The binder covers a patch of pyridoxine/pyridoxamine 5'-phosphate oxidase from Polyneoptera insects, where exposed strands lie between helices and loops. Every structure and binding outcome here is a computational prediction, and none comes from an assay.

Target sequence: MTAANREQTNLNNGYTTPRESGLAEIKLKSEYPLDMFKEWHQEVKKSGHLTPDALVFSTTNREGRVTSRTVYLRRLESDGFVIMTDRRGRKARDLAECPQASIVFFWSYLKDGDVICSQVRAEGAVVELEPHQFQDLYDNEPLFCKIRSHLCRQGAPVEDWQEYKARHDELLQQWKQGENTLPMPDHFVAYKLIPDVMDFYQAWGTNIGDRRLFVWDKELEQWTSKRVQA

Starting binder, an 88-residue miniprotein: GPDDFTEEELEELAEEVAEIVVYSIKKGPKTAPIYYMASEFAQNQKKLDEMIDRVIAAAPEEDRKEGRAYLEEKVDIVMAIYGAFSRN

Computed backbone of the complex, before any changes:
């Protein structure tokens, strides 16, 4: 294949130019970073992304050991990100010692023939929600998620697979027979991360990504933002 | 990497990918609205089921059985991932 043919066949998402360097640019439409998150999140969902709500949630304990895992955004409230988990697991133990966390969303998706790569980070304090504030989220779960909430103690070893399977099957049968409605257990818990830092990173094509950093100014009681280098 | 392929393996890969490229140019599936719907309704099983019923009712009668199977397959992809991580 000639060099000319390679240039023609290197078109991606409608690009007709050579693979040159450029700069991506994030346009701010709001002074509130959660509004910007909503906008990006909605665009990702509309693209048909398979995991728009997936995030990496990071916690630390009093010794400074950091752990991370994937969870889902369960609700976006006006001031923060709601996630749900087992109160008996590592996330909850860490948060009891240090009520601070970090969230990362990562998305790659198609828009108008371009591949958009986006990341949103949030850092902040974490509060535990009261049961009535998330009862609806539990009640609306599909059956297998409710069974998981009754069957699984997160992080505990499975000593005998056959006994574990038998317990699962018993819960399912009890539910089918109306003997167990799988009500929300006490260990089903929700946390809300209330961000005081949010960082938006986006890139496409052969452009160096752009980054917008929002920091809550406690004295001014407002968000400030800067364009920062990638 | 590319050095791990014999010439025969390269040809087989090229033929397999070429079939997908040709299909995609002509008639790629348009699944984005289905995944969008599933993502919007993932956290409420009752409303998701109702939305699926509404979608199928909007389809021609002769397409409803096969259409439901196709729709549920695509929704199940989103719901499986949701279930894996909704409480993780």
């Amino acid at each position: 294949m000639t060099a000319a043919n390679r240039e023609q066949t290197n078109l991606n998402n409608g690009y007709t130019t050579p693979r040159e360097s450029g700069l991506a640019e994030i346009k701010l439409k709001s002074e509130y970073p959660l509004d910007m998150f909503k906008e990006w999140h909605q665009e990702v969902k509309k693209s048909g992304h398979l995991t728009p709500d997936a995030l990496v949630f990071s916690t630390t304990n009093r010794e400074g050991r950091v752990t991370s895992r994937t969870v889902y955004l369960r609700r976006l409230e006006s001031d923060g990100f709601v996630i749900m988990t087992d109160r008996r697991g590592r996330k909850a133990r860490d948060l009891a010692e240090c009520p601070q966390a970090s969230i990362v969303f990562f998305w790659s998706y198609l828009k108008d023939g371009d591949v958009i790569c986006s990341q949103v980070r949030a850092e902040g304090a974490v509060v535990e929600l009261e049961p009535h504030q998330f009862q609806d989220l539990y009640d609306n779960e599909p059956l297998f998620c409710k069974i998981r909430s009754h069957l699984c103690r997160q992080g505990a070893p499975v000593e005998d697979w056959q006994e574990y399977k038998a317990r699962h099957d018993e819960l399912l049968q009890q539910w089918k027979q109306g003997e167990n409605t799988l009500p929300m257990p006490d260990h089903f818990v929700a946390y809300k991360l209330i961000p005081d830092v949010m960082d938006f990173y986006q890139a496409w094509g052969t452009n160096i990504g752009d980054r917008r950093l929002f920091v809550w100014d406690k004295e001014l009681e407002q968000w400030t933002s800067k364009r920062v280098q990638a | 990497g590319p050095d791990d392929f014999t010439e025969e393996e390269l040809e087989e890969l090229a033929e397999e990918v070429a079939e997908i490229v040709v299909y995609s140019i002509k008639k790629g599936p348009k699944t984005a609205p289905i995944y969008y719907m599933a993502s919007e309704f993932a956290q409420n099983q009752k409303k998701l089921d109702e939305m699926i019923d509404r979608v199928i009712a909007a389809a021609p009668e002769e397409d409803r059985k096969e259409g439901r199977a196709y729709l549920e397959e695509k929704v199940d992809i989103v719901m499986a991932i949701y279930g894996a991580f909704s409480r993780n």

The binder's second helix meets the target around K45 and L50, while its fourth helix and tail lie across target Y72, R74 and R148. Each round mutates the binder and is compared with the template, the best design so far.

## Round 1

How does the variant with A32→G, I77→V, M79→Y and I81→L bind compared with the template?

It is predicted to bind about equally, so the template stays. In the fourth helix, V77 largely withdraws from target L50, and L81 keeps target T51 but loses Y72. The larger Y79 reaches target P142, perhaps compensating. G32 remains peripheral.

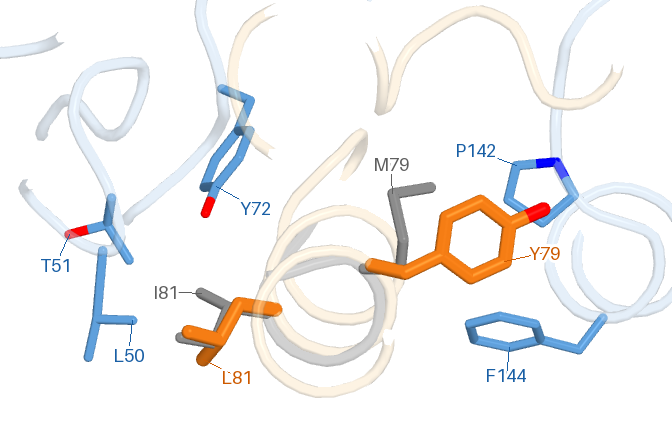
I81→L and M79→Y near target T51, Y72 and P142, with old side chains gray, new ones orange and target residues blue. Here and below, any dashes link polar atoms that lie close in one sampled model; the discussion ignores those that don't recur across predictions.

## Round 2

True or false: I20→S, K27→N, K65→E and R87→F weaken binding.

False; predicted binding is far better, and this becomes the template. Only position 87, in the tail, contacts the target steadily. Arginine paired with target D86 but sat near the positive R148, whereas phenylalanine rests against M84, T85, D86 and F188. Relieving that repulsion plausibly helps, though the other mutations may contribute.

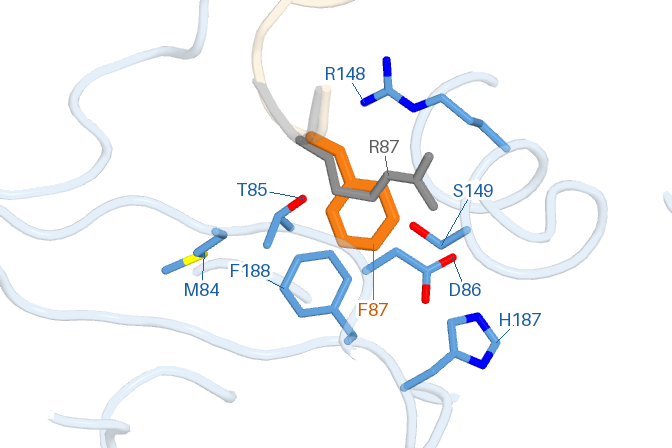
R87→F among target M84, D86, R148 and F188.

## Round 3

Would Y36→H, E40→L and Y82→N leave binding unaffected?

No, predicted binding drops steeply. In the second helix, H36 loses the hydrogen bond to target Q42, and L40 loses the salt bridge to target K45. Binder Y82 lay against target Y72, R74, P142 and C145 and hydrogen-bonded to R74 and E141; the small asparagine retains only Y72.

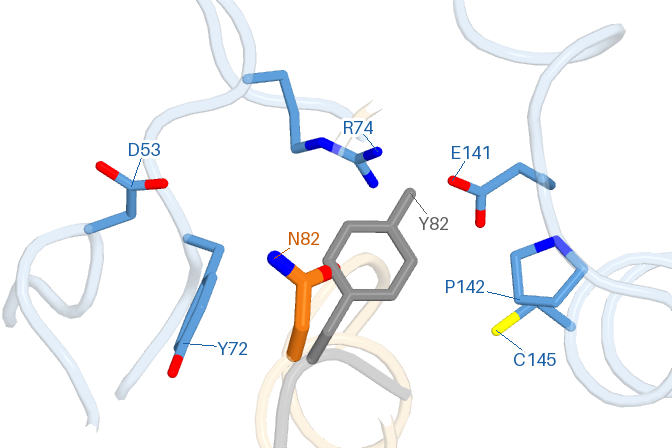
Y82→N near target Y72, R74 and E141.

## Round 4

Does the variant with F5→E, E40→K, Q43→N and A59→V bind less well?

Yes, less well in the model. K40 forfeits the salt bridge to target K45. Loop residue Q43 hydrogen-bonded to both the backbone and side chain of target R74; the shorter asparagine keeps the backbone bond and leans on L137. Positions 5 and 59 lie off the interface.

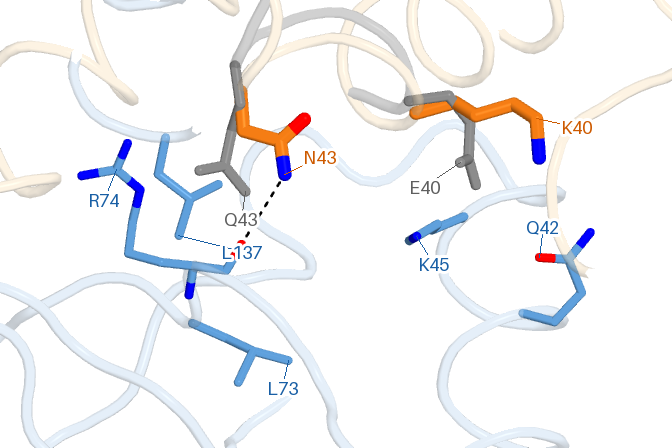
Q43→N and E40→K near target R74, L137 and K45.

## Round 5

Before ordering A32→M, Q43→E, V78→A and I81→K, should we expect them to hurt binding?

Yes, predicted binding suffers badly. The binder cannot be placed reliably, so no new contacts explain the loss. Possible causes include disturbing binder Q43's bonds to target R74, or putting a charge where I81 met target T51 and Y72.

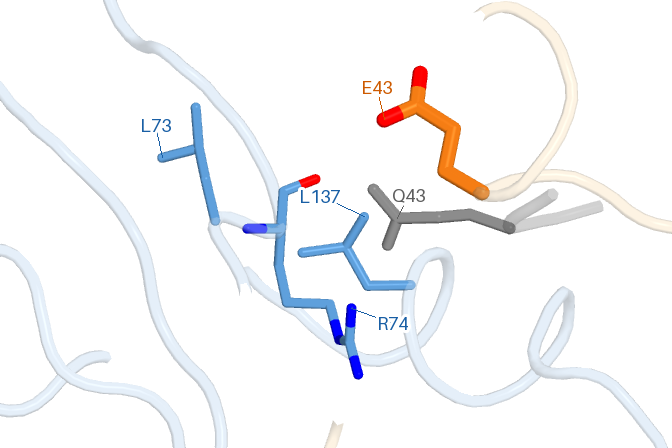
Q43→E near target L73, R74 and L137.

## Round 6

Should the combination of S39→N, E40→K and Q43→E be avoided?

Yes, computed binding drops. N39 gains hydrogen bonds to the backbone of target H49 and L50, but K40 now faces the like-charged target K45. E43 only grazes target R74 despite its opposite charge, perhaps because the acidic E141 is also close.

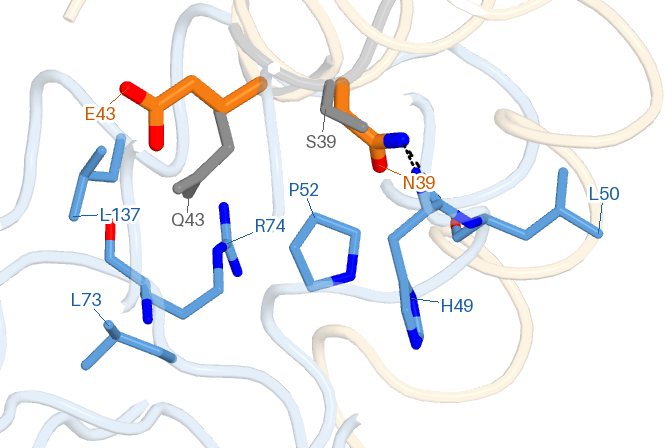
Q43→E and S39→N near target R74, H49 and L50.

## Round 7

How do Q43→D, Q45→Y, F85→Y and F87→N change binding?

Predicted binding is about the same, and the template stays. Y45 and Y85 preserve their predecessors' contacts, including backbone bonds to target N140 and Y72, respectively. D43 loses its hold on target R74, while N87 hydrogen-bonds to R74 and E141, possibly offsetting that. Position 87 apparently need not be aromatic.

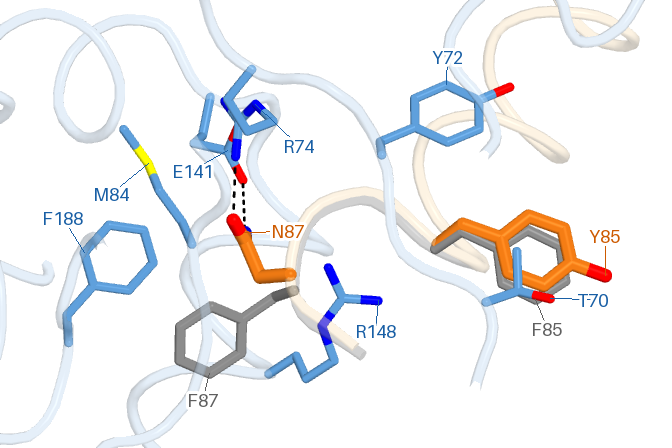
F87→N and F85→Y near target Y72, R74 and E141.

## Round 8

True or false: with N44→L, M79→R and F87→W, the binder no longer matches the template.

True, it is modelled to bind less well. L44 still touches target N140, and R79 stays marginal. The bulkier W87 trades target M84 for R148, S149 and backbone bonds to T85 and Q154. Binder Q45 and N88 lose their backbone bonds to target N140 and T85, which may outweigh those gains.

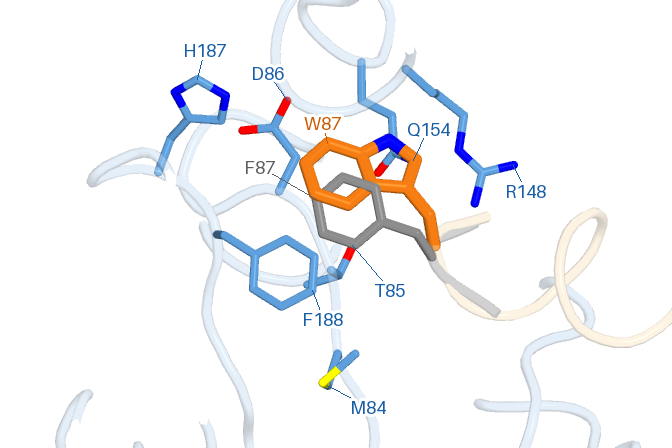
F87→W among target M84, T85, R148 and F188.

## Round 9

Is it true that P33→K, E40→K, Q43→N and F87→I would leave binding unchanged?

No, it is predicted to fall sharply. K33 makes no lasting contact, and I87 keeps most of phenylalanine's partners. K40 bonds to target Q42 but sits beside the positive K45, while N43 and binder S86 both lose their hold on target R74. Those polar changes are plausible causes.

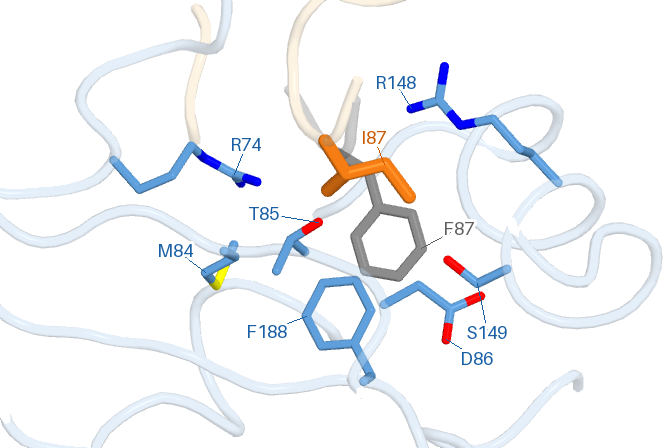
F87→I among target M84, T85 and F188.

## Round 10

Does the variant with Y82→R, A84→K and N88→Q bind less well than the template?

Yes, according to the prediction. R82 forms a salt bridge with target D53, but gives up the E141 bond and brings positive charge near R74. K84 only skims the target, and Q88 loses the bonds to target T70 and T85. The new salt bridge seems a poor exchange.

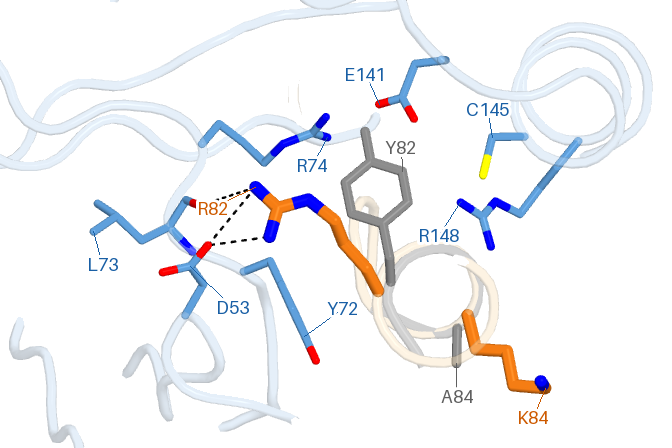
Y82→R and A84→K near target D53, R74 and R148.

## Round 11

Before E15→K, Q45→E and S86→A go on the order sheet, do they hurt binding?

No, they are predicted to help, and this becomes the template. K15 is away from the interface, and E45 keeps glutamine's contacts with target N140 and P142. A86 still holds target R74 but gives up serine's bond to R148, which now bonds to binder A84 and N88. The tail may settle better, though no mutation is tested alone.

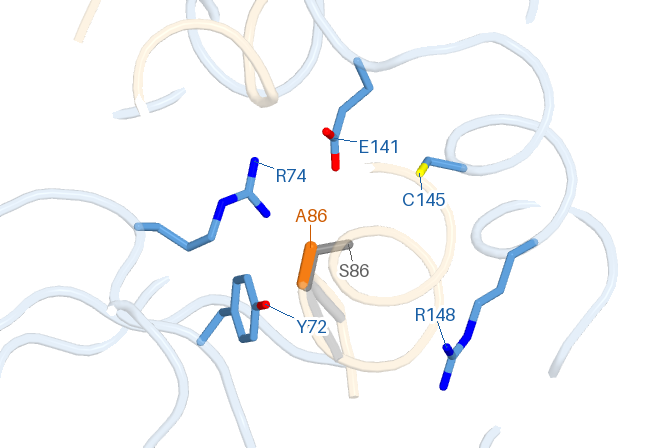
S86→A near target R74 and R148.

## Round 12

Should we avoid combining A32→P, Y35→F, Y36→W and Q43→H?

Yes, modelled binding declines. P32 stays at the edge, and F35 covers target G48 and L50 as tyrosine did. However, W36 loses the hydrogen bond to target Q42, and H43 loses those to R74. Binder F85 and A86 also lose their backbone bonds to target Y72 and R74.

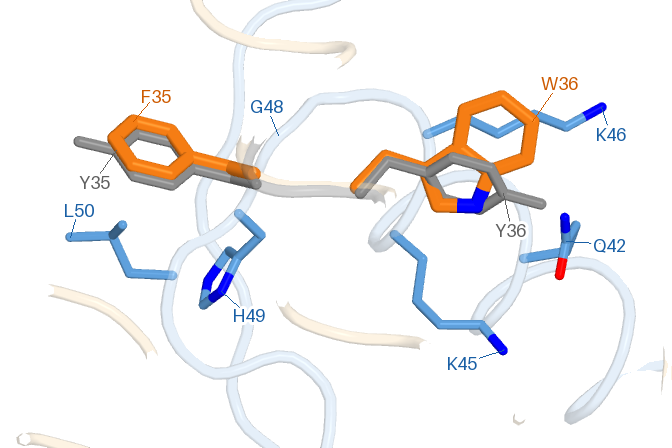
Y36→W and Y35→F near target Q42, K46 and L50.

## Round 13

How does the variant with Y36→E, E40→F and A84→I compare with the template?

It is predicted to bind far more weakly. E36 and F40 still touch target K45, but the Q42 hydrogen bond and K45 salt bridge are gone. I84 loses alanine's backbone bond to target R148, perhaps because a branched side chain fits poorly there.

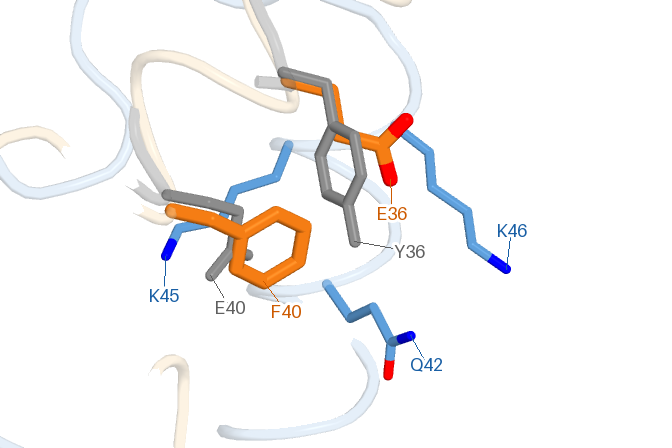
Y36→E and E40→F near target Q42, K45 and K46.

## Round 14

True or false: F5→D, A32→P, A86→L and N88→W cost the binder affinity.

True, predicted affinity is much lower. D5 makes no steady contact, and P32 meets target S47. L86 reaches target E141 and C145 but loses the backbone bond to R74, while binder Y82 loses its E141 bond and C145 contact, suggesting crowding. W88 merely leans on target Q154, abandoning asparagine's hydrogen-bond network.

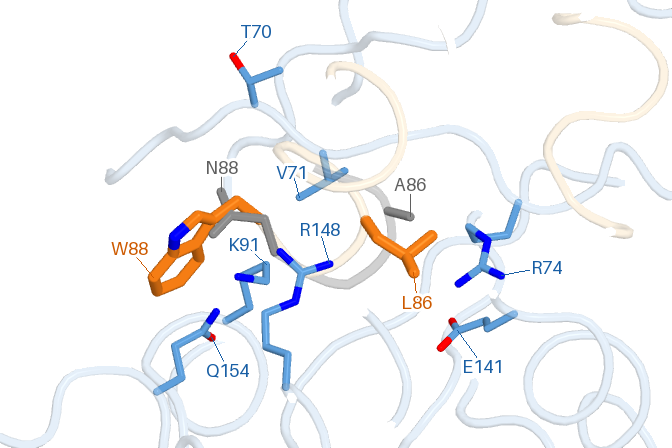
N88→W and A86→L near target R74, E141 and Q154.

## Round 15

Would binding be unaffected by A32→T, V78→F, M79→K and A86→M?

No, the model shows a large drop. T32 and F78 gain contact with target S47 and L50, and K79 remains marginal. M86 leaves target R74 for C145, and binder A84 and N88 lose backbone bonds to target R148 and T85. Bulk at 86 again appears to unsettle the tail.

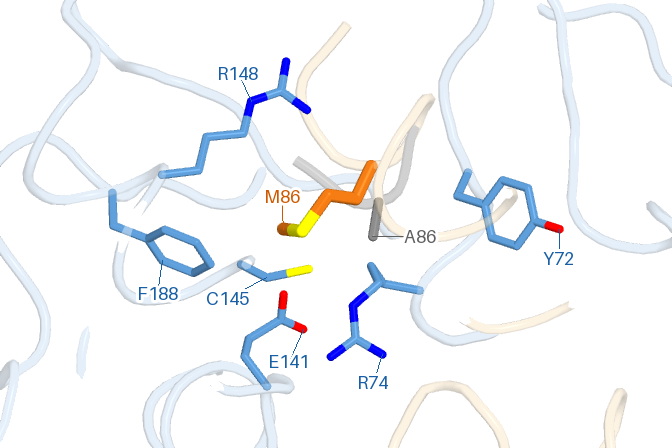
A86→M near target R74 and C145.

## Round 16

Do E40→D, Q43→L, E45→M and A86→N make the binder less effective?

Yes, computed binding is weaker. D40 keeps the salt bridge to target K45, and M45 keeps the N140 and P142 contacts. The loss more likely centers on target R74: L43 touches it without hydrogen bonding, and N86 leaves it for R148.

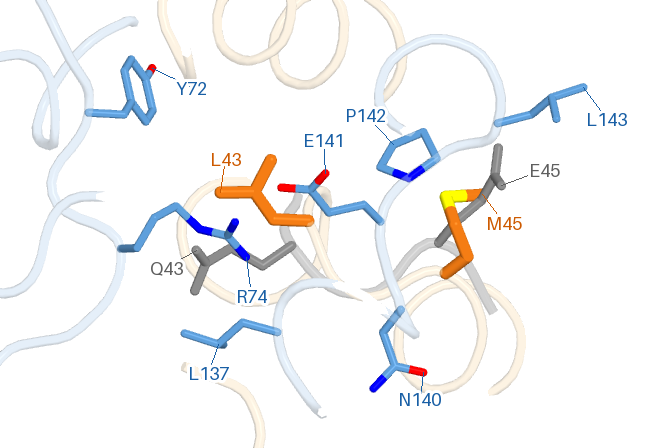
Q43→L and E45→M near target R74, N140 and P142.

## Round 17

Before we order Q43→N, A86→S, F87→G and N88→Q, will they hurt binding?

Yes, binding is expected to suffer. N43 and S86 both let go of target R74, with serine bonding to R148 instead. G87 has no side chain to lay against target F188, and Q88 keeps its backbone's bonds but loses those to target T70 and R148.

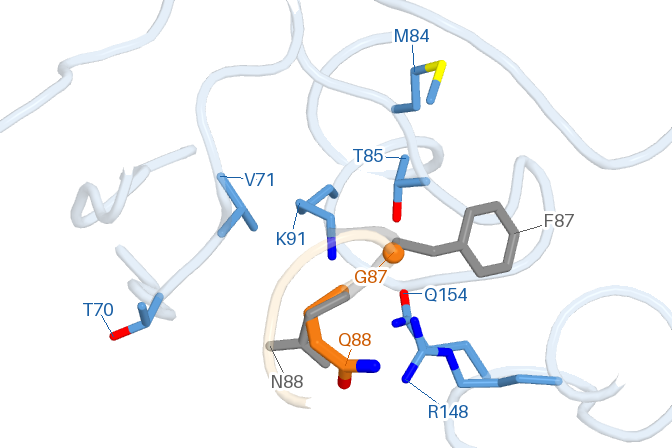
N88→Q and F87→G near target T70, T85 and R148.

## Round 18

Should A32→Y, Y35→W, Q43→T and E45→G together be avoided?

Yes, predicted binding falls steeply. Y32 meets target S47, and W35 retains G48 and L50. But T43 loses target R74, and G45 loses the N140 bond and P142 contact, perhaps because glycine loosens the short third helix. Binder F85 and A86 also lose their backbone bonds to the target.

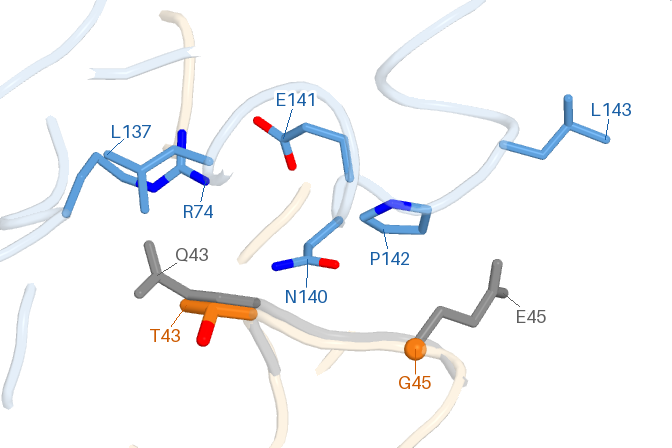
Q43→T and E45→G near target R74, N140 and P142.

## What the target wants

The best design comes from round 11 and carries E15→K, I20→S, K27→N, Q45→E, K65→E, S86→A and R87→F. It is predicted to bind far better than the starting binder, with a confidently modelled interface.

Final sequence: GPDDFTEEELEELAKEVAESVVYSIKNGPKTAPIYYMASEFAQNEKKLDEMIDRVIAAAPEEDREEGRAYLEEKVDIVMAIYGAFAFN

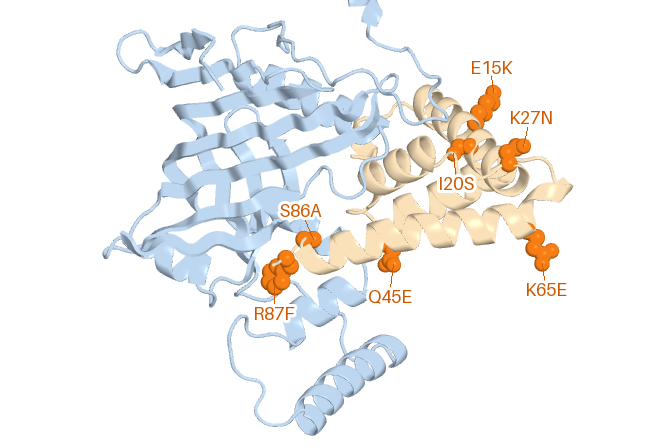
The final complex, with the target pale blue, the binder pale orange and side chains that differ from the start as orange spheres.

Because mutations come in groups, each preference is an inference. The predictions favor a binder that surrounds target R74 with glutamine at 43, tyrosine at 82 and a small alanine at 86. The rest of the tail does best with alanine at 84, an aromatic ring at 85 against target Y72, and asparagine at 88 for hydrogen bonding. Position 87 suits phenylalanine against target F188, with asparagine possibly tolerated.

On the second helix, the predictions favor tyrosine at 36 for target Q42 and an acid at 40 for target K45. Position 45 accepts varied side chains while its backbone holds target N140, though glycine appears unsuitable. The changes to avoid are positive charges at binder positions 40, 82 and 87, bulk at 84, 86 and 88, and added surface contact that costs the hydrogen bonds to target R74.